# Reading a minibinder's interface with a histidine triad protein

The binder covers a surface of a histidine triad (HIT) related protein made of a helix near the N-terminus, a little strand and several loops. Aromatic and aliphatic side chains lie there among polar and charged ones.

Target sequence: MVLDSSCVFCNEIITKRNAAIVAENDMVISFMDNAPVEPGHILVIPKEHFENIFDIDSRYYIEVQLMAKRVAKAVMKAMGADGINIGQNNGWCANQRVMHFHVHVIPRWCDKPFKWGRLNVSFDDLSETARKIAKVYNEMEKNGDFE

The minibinder has 72 residues and three helices.

Starting binder: GNDSWEQMFVLYMKEEQAKKALRHFKQQAAYIEENYDPEGEDAERKREDYKYALEMIALIKKRLAKLKKEKQ

The predicted pose of the binder on its target:
């Protein structure tokens, strides 16, 4: 497993697991953004260090996208969302700020007022939201709802 | 509140990364200062981008100062 000591995700998420984890497998981990755009904003990352779309191994890239798809279904149901934004930025000029490949999964509601900026949330709140989404994810996996 | 993953990334930067990031955010802040239109359709987003750039500049300067002390 190739990690980078100068990467916050390699250190805090993959090694230390100091995050509100939602779902994972042997190649990919998903966890709560700790300054979310919306409640339920999730990040999906490979468990090895790749900076962006140009250097990620195709096997990891595929597994990240498959996990993002599963997580999107779970967060939609768990949060009662009306839609999902999925996004991925490559490079500083495209607003990538953490240089570890990551996919954003952001739930949206038609009747919520427009918000600028990011939310300030506690780790306890992130953990509760992650448990709520993880419960739905696990039930869907058990019931075969991802296929 | 809590530092975002993006702000925490600064804590792990090596010196070369930090210098490059500092230059980037200084250039971004300067661009916004020179081109800001308070009546523009994206004025609120520009204000948020500017605030974020200034916060990152401050964090990166602190990181660089800490790295310099560790070399002494």
């Amino acid at each position: 497993m190739v990690l980078d000591s100068s990467c916050v995700f390699c250190n805090e998420i993959i090694t230390k697991r100091n995050a509100a984890i939602v779902a994972e497998n042997d190649m990919v981990i998903s966890f709560m953004d700790n300054a979310p755009v919306e409640p339920g904003h999730i990040l999906v990352i490979p468990k090895e260090h790749f900076e962006n779309i140009f250097d990620i191994d195709s096997r990891y890239y595929i597994e990240v996208q498959l996990m993002a798809k599963r997580v999107a279904k779970a967060v939609m149901k768990a949060m009662g969302a009306d839609g999902i934004n999925i996004g991925q930025n490559n490079g500083w000029c495209a607003n990538q700020r953490v240089m570890h490949f990551h996919v954003h999964v952001i739930p949206r509601w038609c009747d919520k007022p427009f918000k600028w900026g990011r939310l300030n949330v506690s780790f306890d709140d992130l953990s509760e939201t992650a448990r709520k989404i993880a419960k739905v994810y696990n039930e869907m996996e058990k019931n075969g709802d991802f296929e | 509140g809590n530092d975002s993953w993006e702000q925490m990334f600064v804590l792990y930067m090596k010196e070369e990364q930090a210098k490059k990031a500092l230059r980037h955010f200084k250039q971004q802040a300067a661009y916004i200062e020179e081109n800001y239109d308070p009546e523009g359709e994206d004025a609120e987003r520009k204000r948020e981008d500017y605030k974020y750039a200034l916060e990152m500049i401050a964090l990166i300067k602190k990181r660089l100062a800490k790295l310099k002390k560790e070399k002494q």

All structures and effects of mutation described here are inferred from computation, not measured. Each mutant is built on the current lead, the best design so far, and compared with it. Mutations are always in the binder.

## Glu6Pro and Phe9Ala

With Glu6Pro and Phe9Ala, is binding to the target tightened or loosened?

Result: Greatly tightened, by the look of the prediction.

Both positions lie in helix 1. Proline gives up Glu6's salt bridge to target Arg118, but stays against Arg97 and adds Val98. Alanine keeps Phe9's contact with target Val8 while withdrawing from Val98 and Met99. Binder Tyr12 also gains a hydrogen bond to target Lys16. Proline often suits a helix's first turn, and alanine may relieve crowding, though their contributions cannot be separated. Both are carried forward.

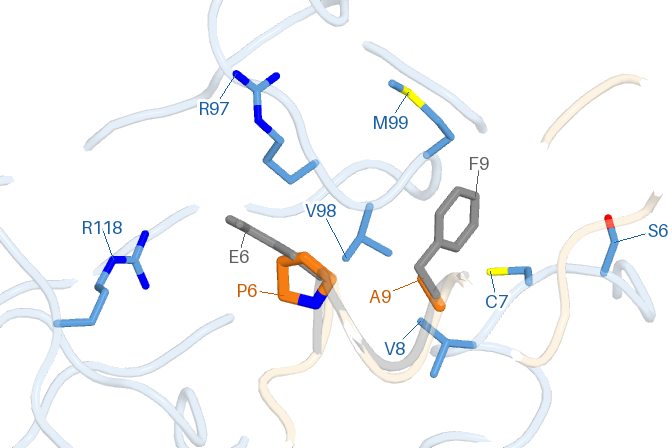
Phe9Ala and Glu6Pro, with old side chains in gray, new ones in orange and target residues, including Val8, Arg97, Val98 and Arg118, in blue. Throughout, dashed lines are the polar contacts of just the one model drawn; a bond that most other predictions lack is treated as absent in the text.

## Gln28Lys and Glu48Val

What is the impact of Gln28Lys and Glu48Val on binding strength?

Result: Predicted binding strength increases.

In helix 3, Glu48 has no lasting partner, whereas valine rests against target Trp116, a natural match for a nonpolar side chain. In helix 2, Gln28 only grazes target Arg97, and lysine brings a like charge near it. The new nonpolar contact may outweigh that repulsion. Both mutations join the current lead.

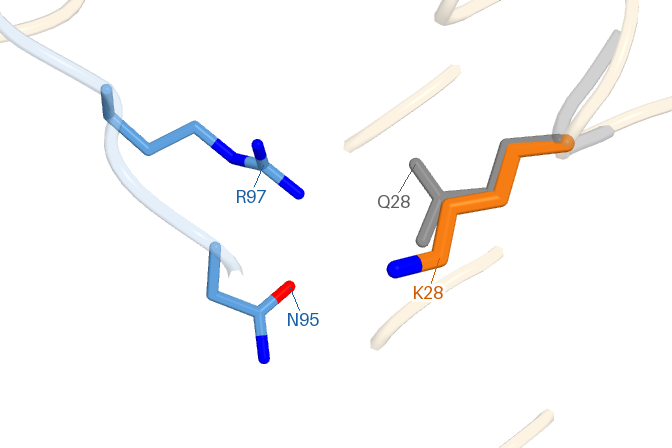
Gln28Lys beside target Asn95 and Arg97.

## Trp5Lys and Arg45Met

Should we expect the mutant with Trp5Lys and Arg45Met to keep, gain or lose binding?

Result: It is predicted to lose a great deal.

In the current lead, Trp5 of helix 1 nestles among target Phe9, Ile13, Ala19, Phe31, Asp33 and Asn34 and hydrogen-bonds to the Met32 backbone. Binder Arg45, in helix 3, touches target Trp116. The mutant cannot be placed reliably, so its contacts are unknown, but lysine seems ill suited to the tryptophan's largely nonpolar pocket. Neither mutation is kept.

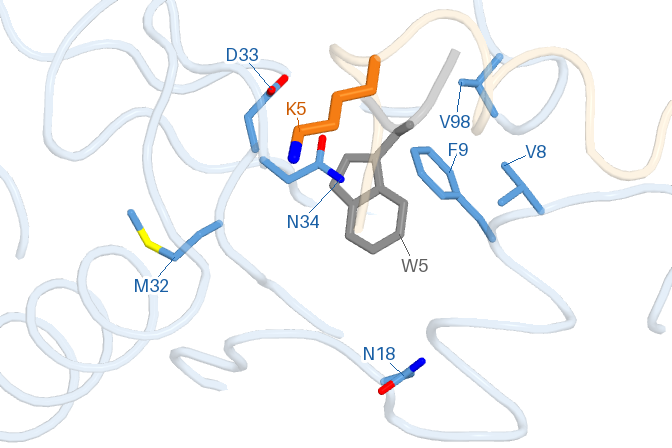
Trp5Lys laid onto the earlier design's pose, near target Phe9, Met32, Asp33 and Asn34.

## Asp3Leu and Tyr52Glu

Are Asp3Leu and Tyr52Glu likely to make the binder stickier toward the target?

Result: Yes, it is predicted to be stickier.

Position 3, in the binder's opening loop, hydrogen-bonds to target Asn34 through its backbone with either side chain. In helix 3, Tyr52 leans on target Arg97, while glutamate forms a salt bridge with it. Charge pairing is a plausible explanation, although leucine may contribute. This mutant becomes the current lead.

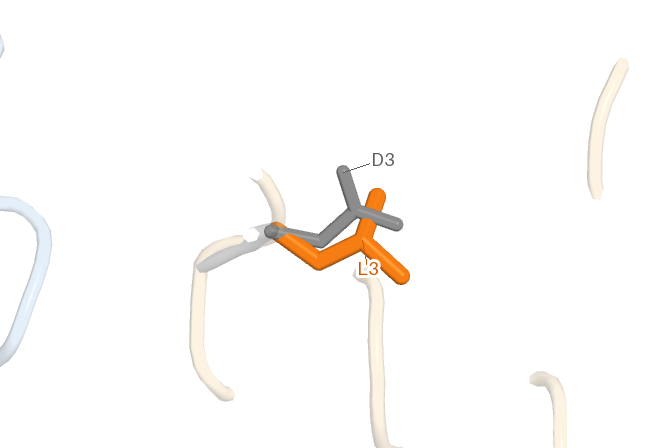
Asp3Leu, with no target residue close enough to be drawn.

## Trp5Leu and His24Arg

Do Trp5Leu and His24Arg tighten or loosen binding?

Result: They loosen it, as modelled.

Leucine seems too small for the Trp5 pocket, losing target Ile13, Ala19 and Phe31, and it has no ring NH to offer the Met32 backbone. In helix 2, arginine keeps His24's contact with target Trp92 but loses Cys93. Binder Met13 and Ala21 also leave that tryptophan, and binder Glu52 loses its salt bridge. The current lead stands.

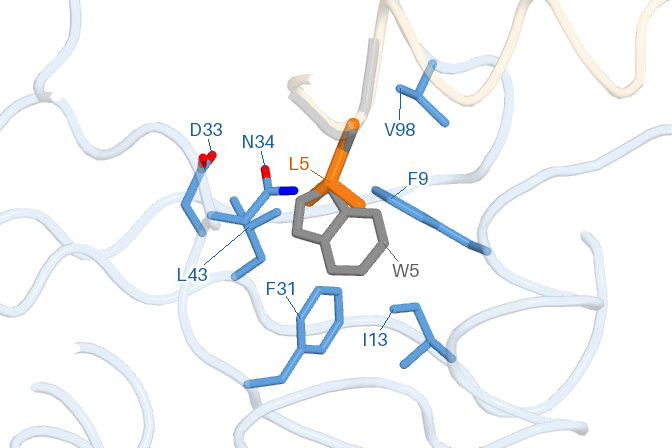
Trp5Leu among target Phe9, Ile13, Phe31, Asp33 and Asn34.

## Trp5Lys and His24Val

How do Trp5Lys and His24Val affect binding strength?

Result: Computed binding strength falls sharply.

No dependable bound arrangement emerges, so we cannot say whether valine retains His24's contacts with target Trp92 and Cys93. Trp5Lys has now fared badly alongside different partners, which points toward the missing tryptophan. Both mutations are set aside.

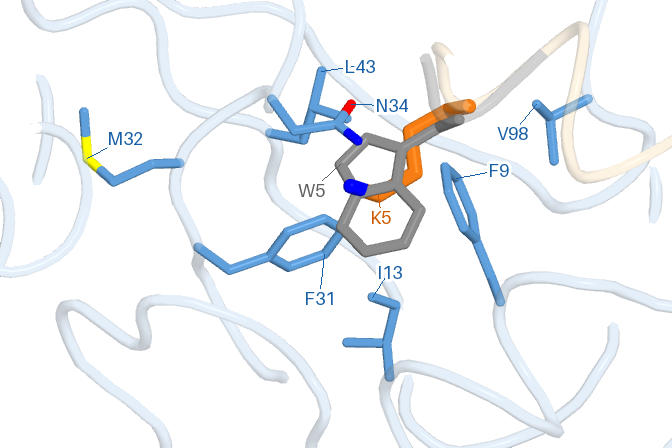
Trp5Lys with target Phe9, Ile13, Phe31 and Met32.

## His24Ile and Glu52Tyr

Would a mutant carrying His24Ile and Glu52Tyr keep, gain or lose binding?

Result: It is expected to lose binding.

Isoleucine touches target Trp92 but, unlike histidine, misses Cys93. Restoring tyrosine at binder position 52 exchanges the salt bridge to target Arg97 for simple contact. This fits a useful role for the charge pair, though either loss could be responsible. The current lead is retained.

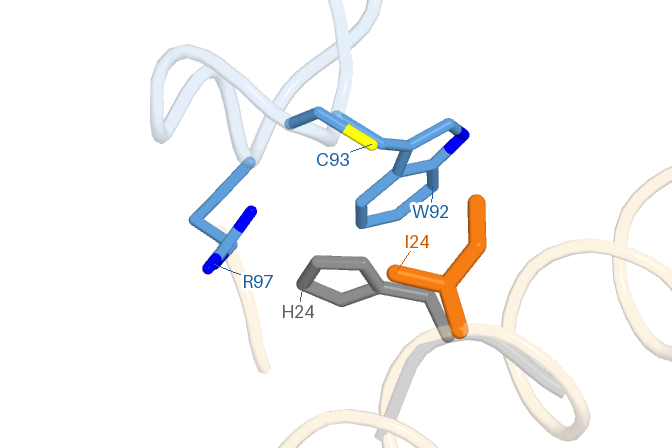
His24Ile beside target Trp92, Cys93 and Arg97.

## Gln27Glu and Ala65Lys

Is the binder likely to be stickier with Gln27Glu and Ala65Lys?

Result: No, predicted binding is about the same.

Position 27 in helix 2 and position 65 in helix 3 make no sustained contact with the target before or after, which probably explains why new charges are tolerated. Neither is adopted.

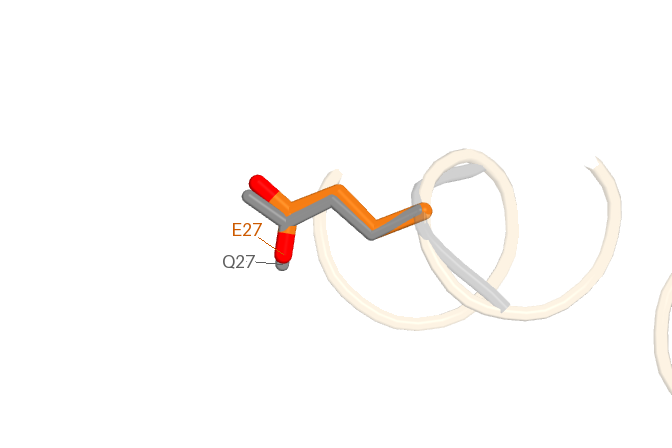
Gln27Glu, with no target residue near enough to show.

## Met8His and Ala9Phe

With Met8His and Ala9Phe, does binding become tighter or looser?

Result: Looser, according to the prediction.

In helix 1, histidine preserves Met8's contacts with target Val8 and Glu12. Phenylalanine reaches beyond target Val8 to regain Val98 and Met99. Touching more of the target need not mean fitting better: the ring may crowd the helix, or histidine may replace flexible methionine poorly. The current lead stays.

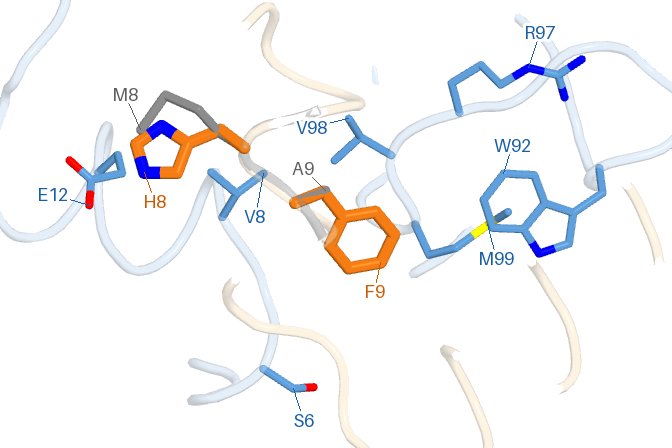
Ala9Phe and Met8His near target Val8, Glu12, Val98 and Met99.

## Met8Gly and Glu52Asp

What do Met8Gly and Glu52Asp do to binding strength?

Result: Modelled binding strength decreases.

Glycine loses Met8's contact with target Glu12, only brushes Val8, and may destabilize helix 1. Aspartate keeps Glu52's charge but, one carbon shorter, no longer pairs with target Arg97, suggesting that reach matters. Binder His24 and Val48 also part from target Cys93 and Gly117, respectively. Neither mutation goes forward.

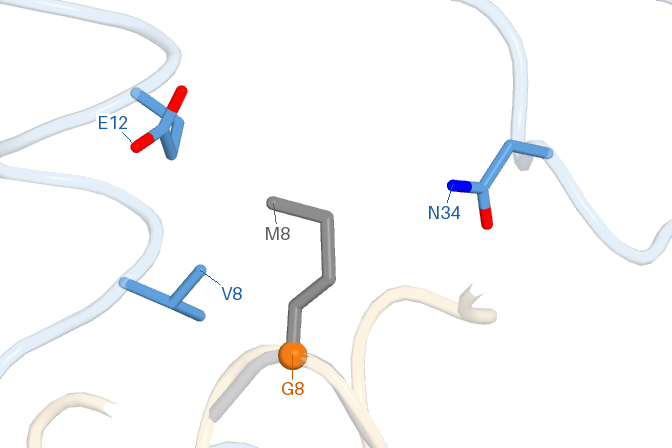
Met8Gly with target Val8, Glu12 and Asn34.

## Gly1Tyr and Ala9Asn

Is binding likely to be kept, gained or lost with Gly1Tyr and Ala9Asn?

Result: A loss is predicted.

The binder's first residue stays free of the target either way. Asparagine keeps Ala9's contact with target Val8, hydrogen-bonds to its backbone and reaches Val98. However, binder Tyr12 loses target Cys7, and binder Met13 loses target Trp92, so extra bulk may displace neighbours. We keep the current lead.

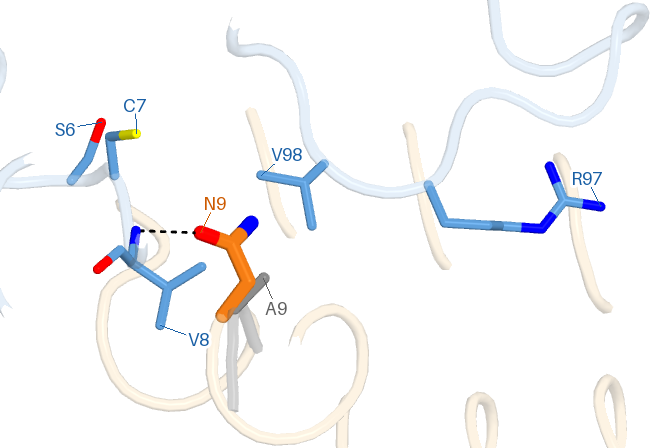
Ala9Asn near target Cys7, Val8 and Val98.

## Ser4Leu and Lys20Phe

Should Ser4Leu and Lys20Phe make the binder stickier?

Result: No, it is predicted to be far less sticky.

Leucine in the opening loop settles against target Ala35, and phenylalanine in helix 2 against target Trp92, where the old side chains make only glancing contact. Meanwhile binder Trp5 loses its hydrogen bond to target Met32, and binder Pro6 leaves target Val98. The larger residues may shift helix 1 out of its seat. Both are discarded.

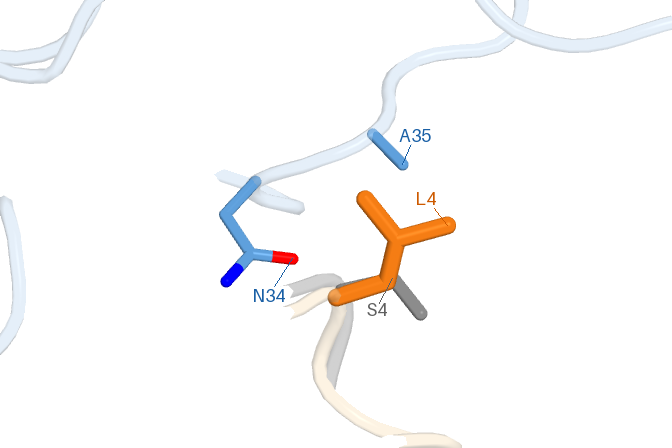
Ser4Leu beside target Asn34 and Ala35.

## Ala9Val and Glu44Trp

Is binding tightened or loosened by Ala9Val and Glu44Trp?

Result: Greatly loosened, going by the computation.

Valine adds target Val98 to alanine's contact with Val8, and position 44 in helix 3 touches target Trp116 either way. Binder His24 gains a hydrogen bond to target Trp92, but binder Met13 leaves that ring, and binder Tyr12 no longer lies against target Cys7 and Glu12. The resemblance to Ala9Asn suggests crowding at position 9, without excluding an effect of Glu44Trp. The current lead holds.

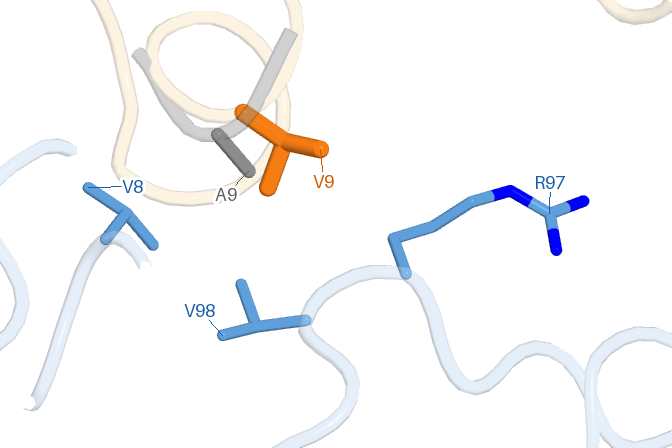
Ala9Val with target Val8, Arg97 and Val98.

## Tyr12Glu and Phe25Leu

How does binding strength respond to Tyr12Glu and Phe25Leu?

Result: Predicted binding strength drops steeply.

Tyr12 of helix 1 spreads across target Ser6, Cys7, Val8, Asn11 and Glu12, hydrogen-bonding to the last. Glutamate retains only Ser6 and may be repelled by target Glu12. In helix 2, leucine keeps Phe25's contact with target Trp92 but loses Arg97. Despite gains elsewhere, binder Ala9 also leaves target Val8, and binder Lys14 and Gln17 leave target Ser6. Neither mutation is retained.

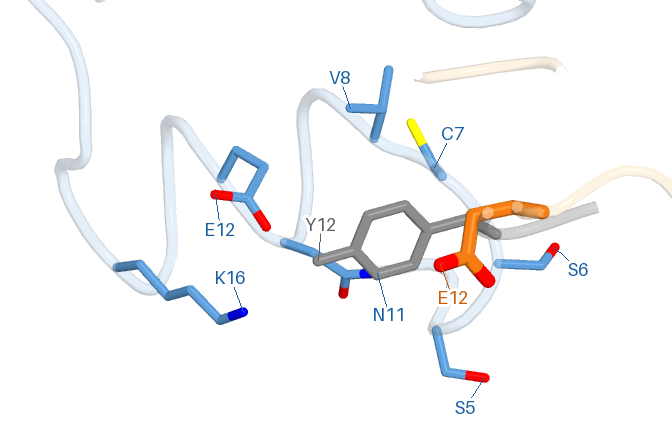
Tyr12Glu near target Ser6, Cys7, Val8, Asn11 and Glu12.

## Gly1Tyr and Tyr12Glu

Do we expect the mutant with Gly1Tyr and Tyr12Glu to keep, gain or lose binding?

Result: It is expected to lose heavily.

Again glutamate touches only target Ser6, from which binder Lys14 and Gln17 detach. Binder His24 trades target Cys93 for a hydrogen bond to Arg97. Since position 1 still finds no regular partner, removing Tyr12 is the likelier cause. The current lead is unchanged.

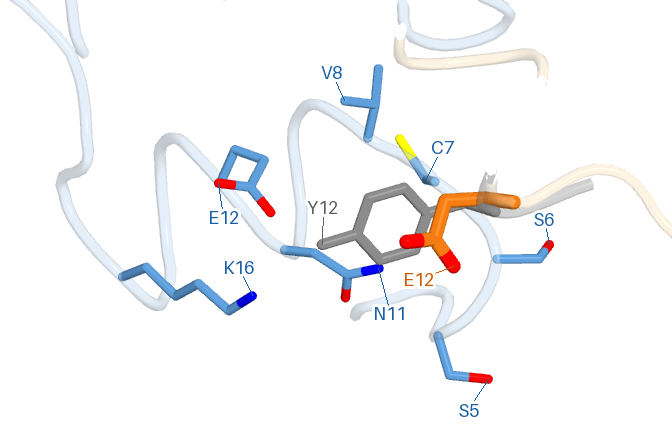
Tyr12Glu with target Ser6, Val8, Glu12 and Lys16.

## Trp5Lys and Met13Phe

Are Trp5Lys and Met13Phe likely to give a stickier binder?

Result: No, a far less sticky one is predicted.

Met13, in the loop after helix 1, ordinarily meets target Trp92. The mutant's placement is too uncertain to tell what phenylalanine does there. As with the other Trp5Lys mutants, putting a charge in place of the pocket-filling ring is the main suspect. Both mutations are dropped.

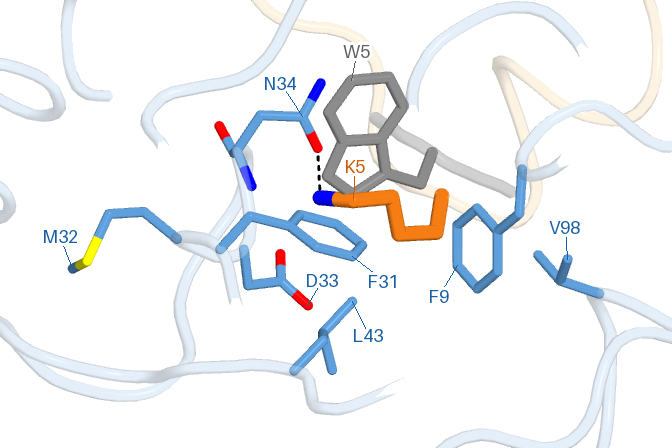
Trp5Lys near target Phe9, Phe31, Met32 and Asn34.

## Met8Glu and Tyr12Gln

With Met8Glu and Tyr12Gln, does the hold on the target tighten or loosen?

Result: It loosens greatly in the prediction.

Glutamine hydrogen-bonds to target Asn11 and Glu12, but of the surface tyrosine covers, it lies against only Val8. Glutamate at binder position 8 scarcely reaches target Val8 and loses Glu12, whose charge it shares. Hydrogen bonds apparently cannot make up for the surface these mutations give up. The current lead remains.

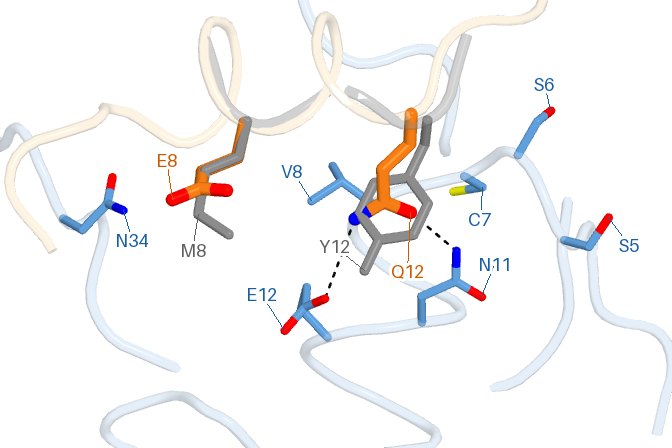
Tyr12Gln and Met8Glu beside target Val8, Asn11 and Glu12.

## Lys20Glu and Glu44Leu

What effect do Lys20Glu and Glu44Leu have on binding strength?

Result: Computed binding strength is essentially unaffected.

Glutamate in helix 2 meets target Trp92 more fully than lysine does, while leucine in helix 3 preserves Glu44's contact with target Trp116. Both positions seem to tolerate these mutations, unless opposing effects cancel. Neither is carried forward.

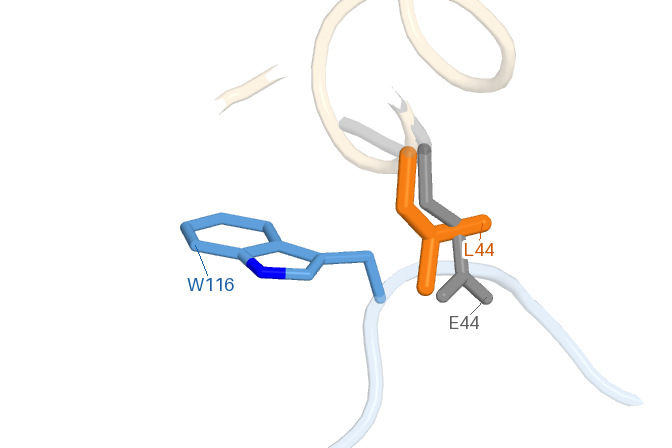
Glu44Leu beside target Trp116.

## What this target wants from a binder

The best design in the series carries Asp3Leu, Glu6Pro, Phe9Ala, Gln28Lys, Glu48Val and Tyr52Glu. It is predicted to bind far better than the start, with a confidently modelled interface.

Final binder: GNLSWPQMAVLYMKEEQAKKALRHFKQKAAYIEENYDPEGEDAERKRVDYKEALEMIALIKKRLAKLKKEKQ

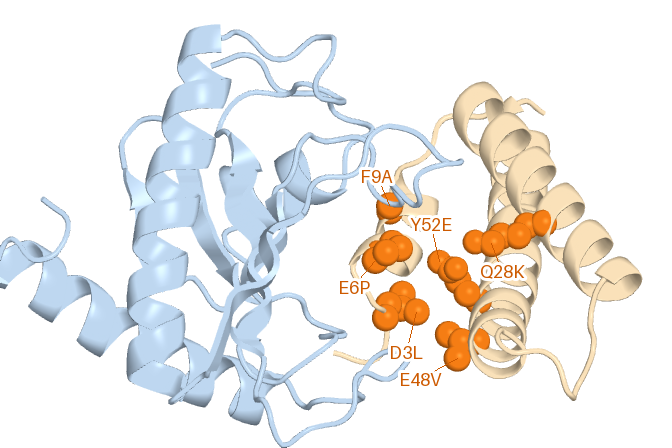
The whole final complex, with the target in pale blue, the binder in pale orange and side chains that differ from the start as orange spheres.

The predictions favor aromatic anchors on binder helix 1: Trp5 in the pocket around target Phe9, Ile13 and Phe31, and Tyr12 across the target stretch from Ser6 to Glu12. Each combines a broad surface with a hydrogen bond. Between them, the favored binder has proline at 6, methionine at 8 and a small alanine at 9.

Further along, the predictions favor binder Met13, His24 and Phe25 around target Trp92, a nonpolar residue at binder position 48 against target Trp116, and an acid at binder position 52 long enough to reach target Arg97. Because the mutations come in pairs, these individual preferences remain inferences. The changes to avoid, on the same predictions, are smaller or charged replacements for the anchors, bulk at position 9, glycine or an acid at 8, and large nonpolar residues at 4 and 20 together.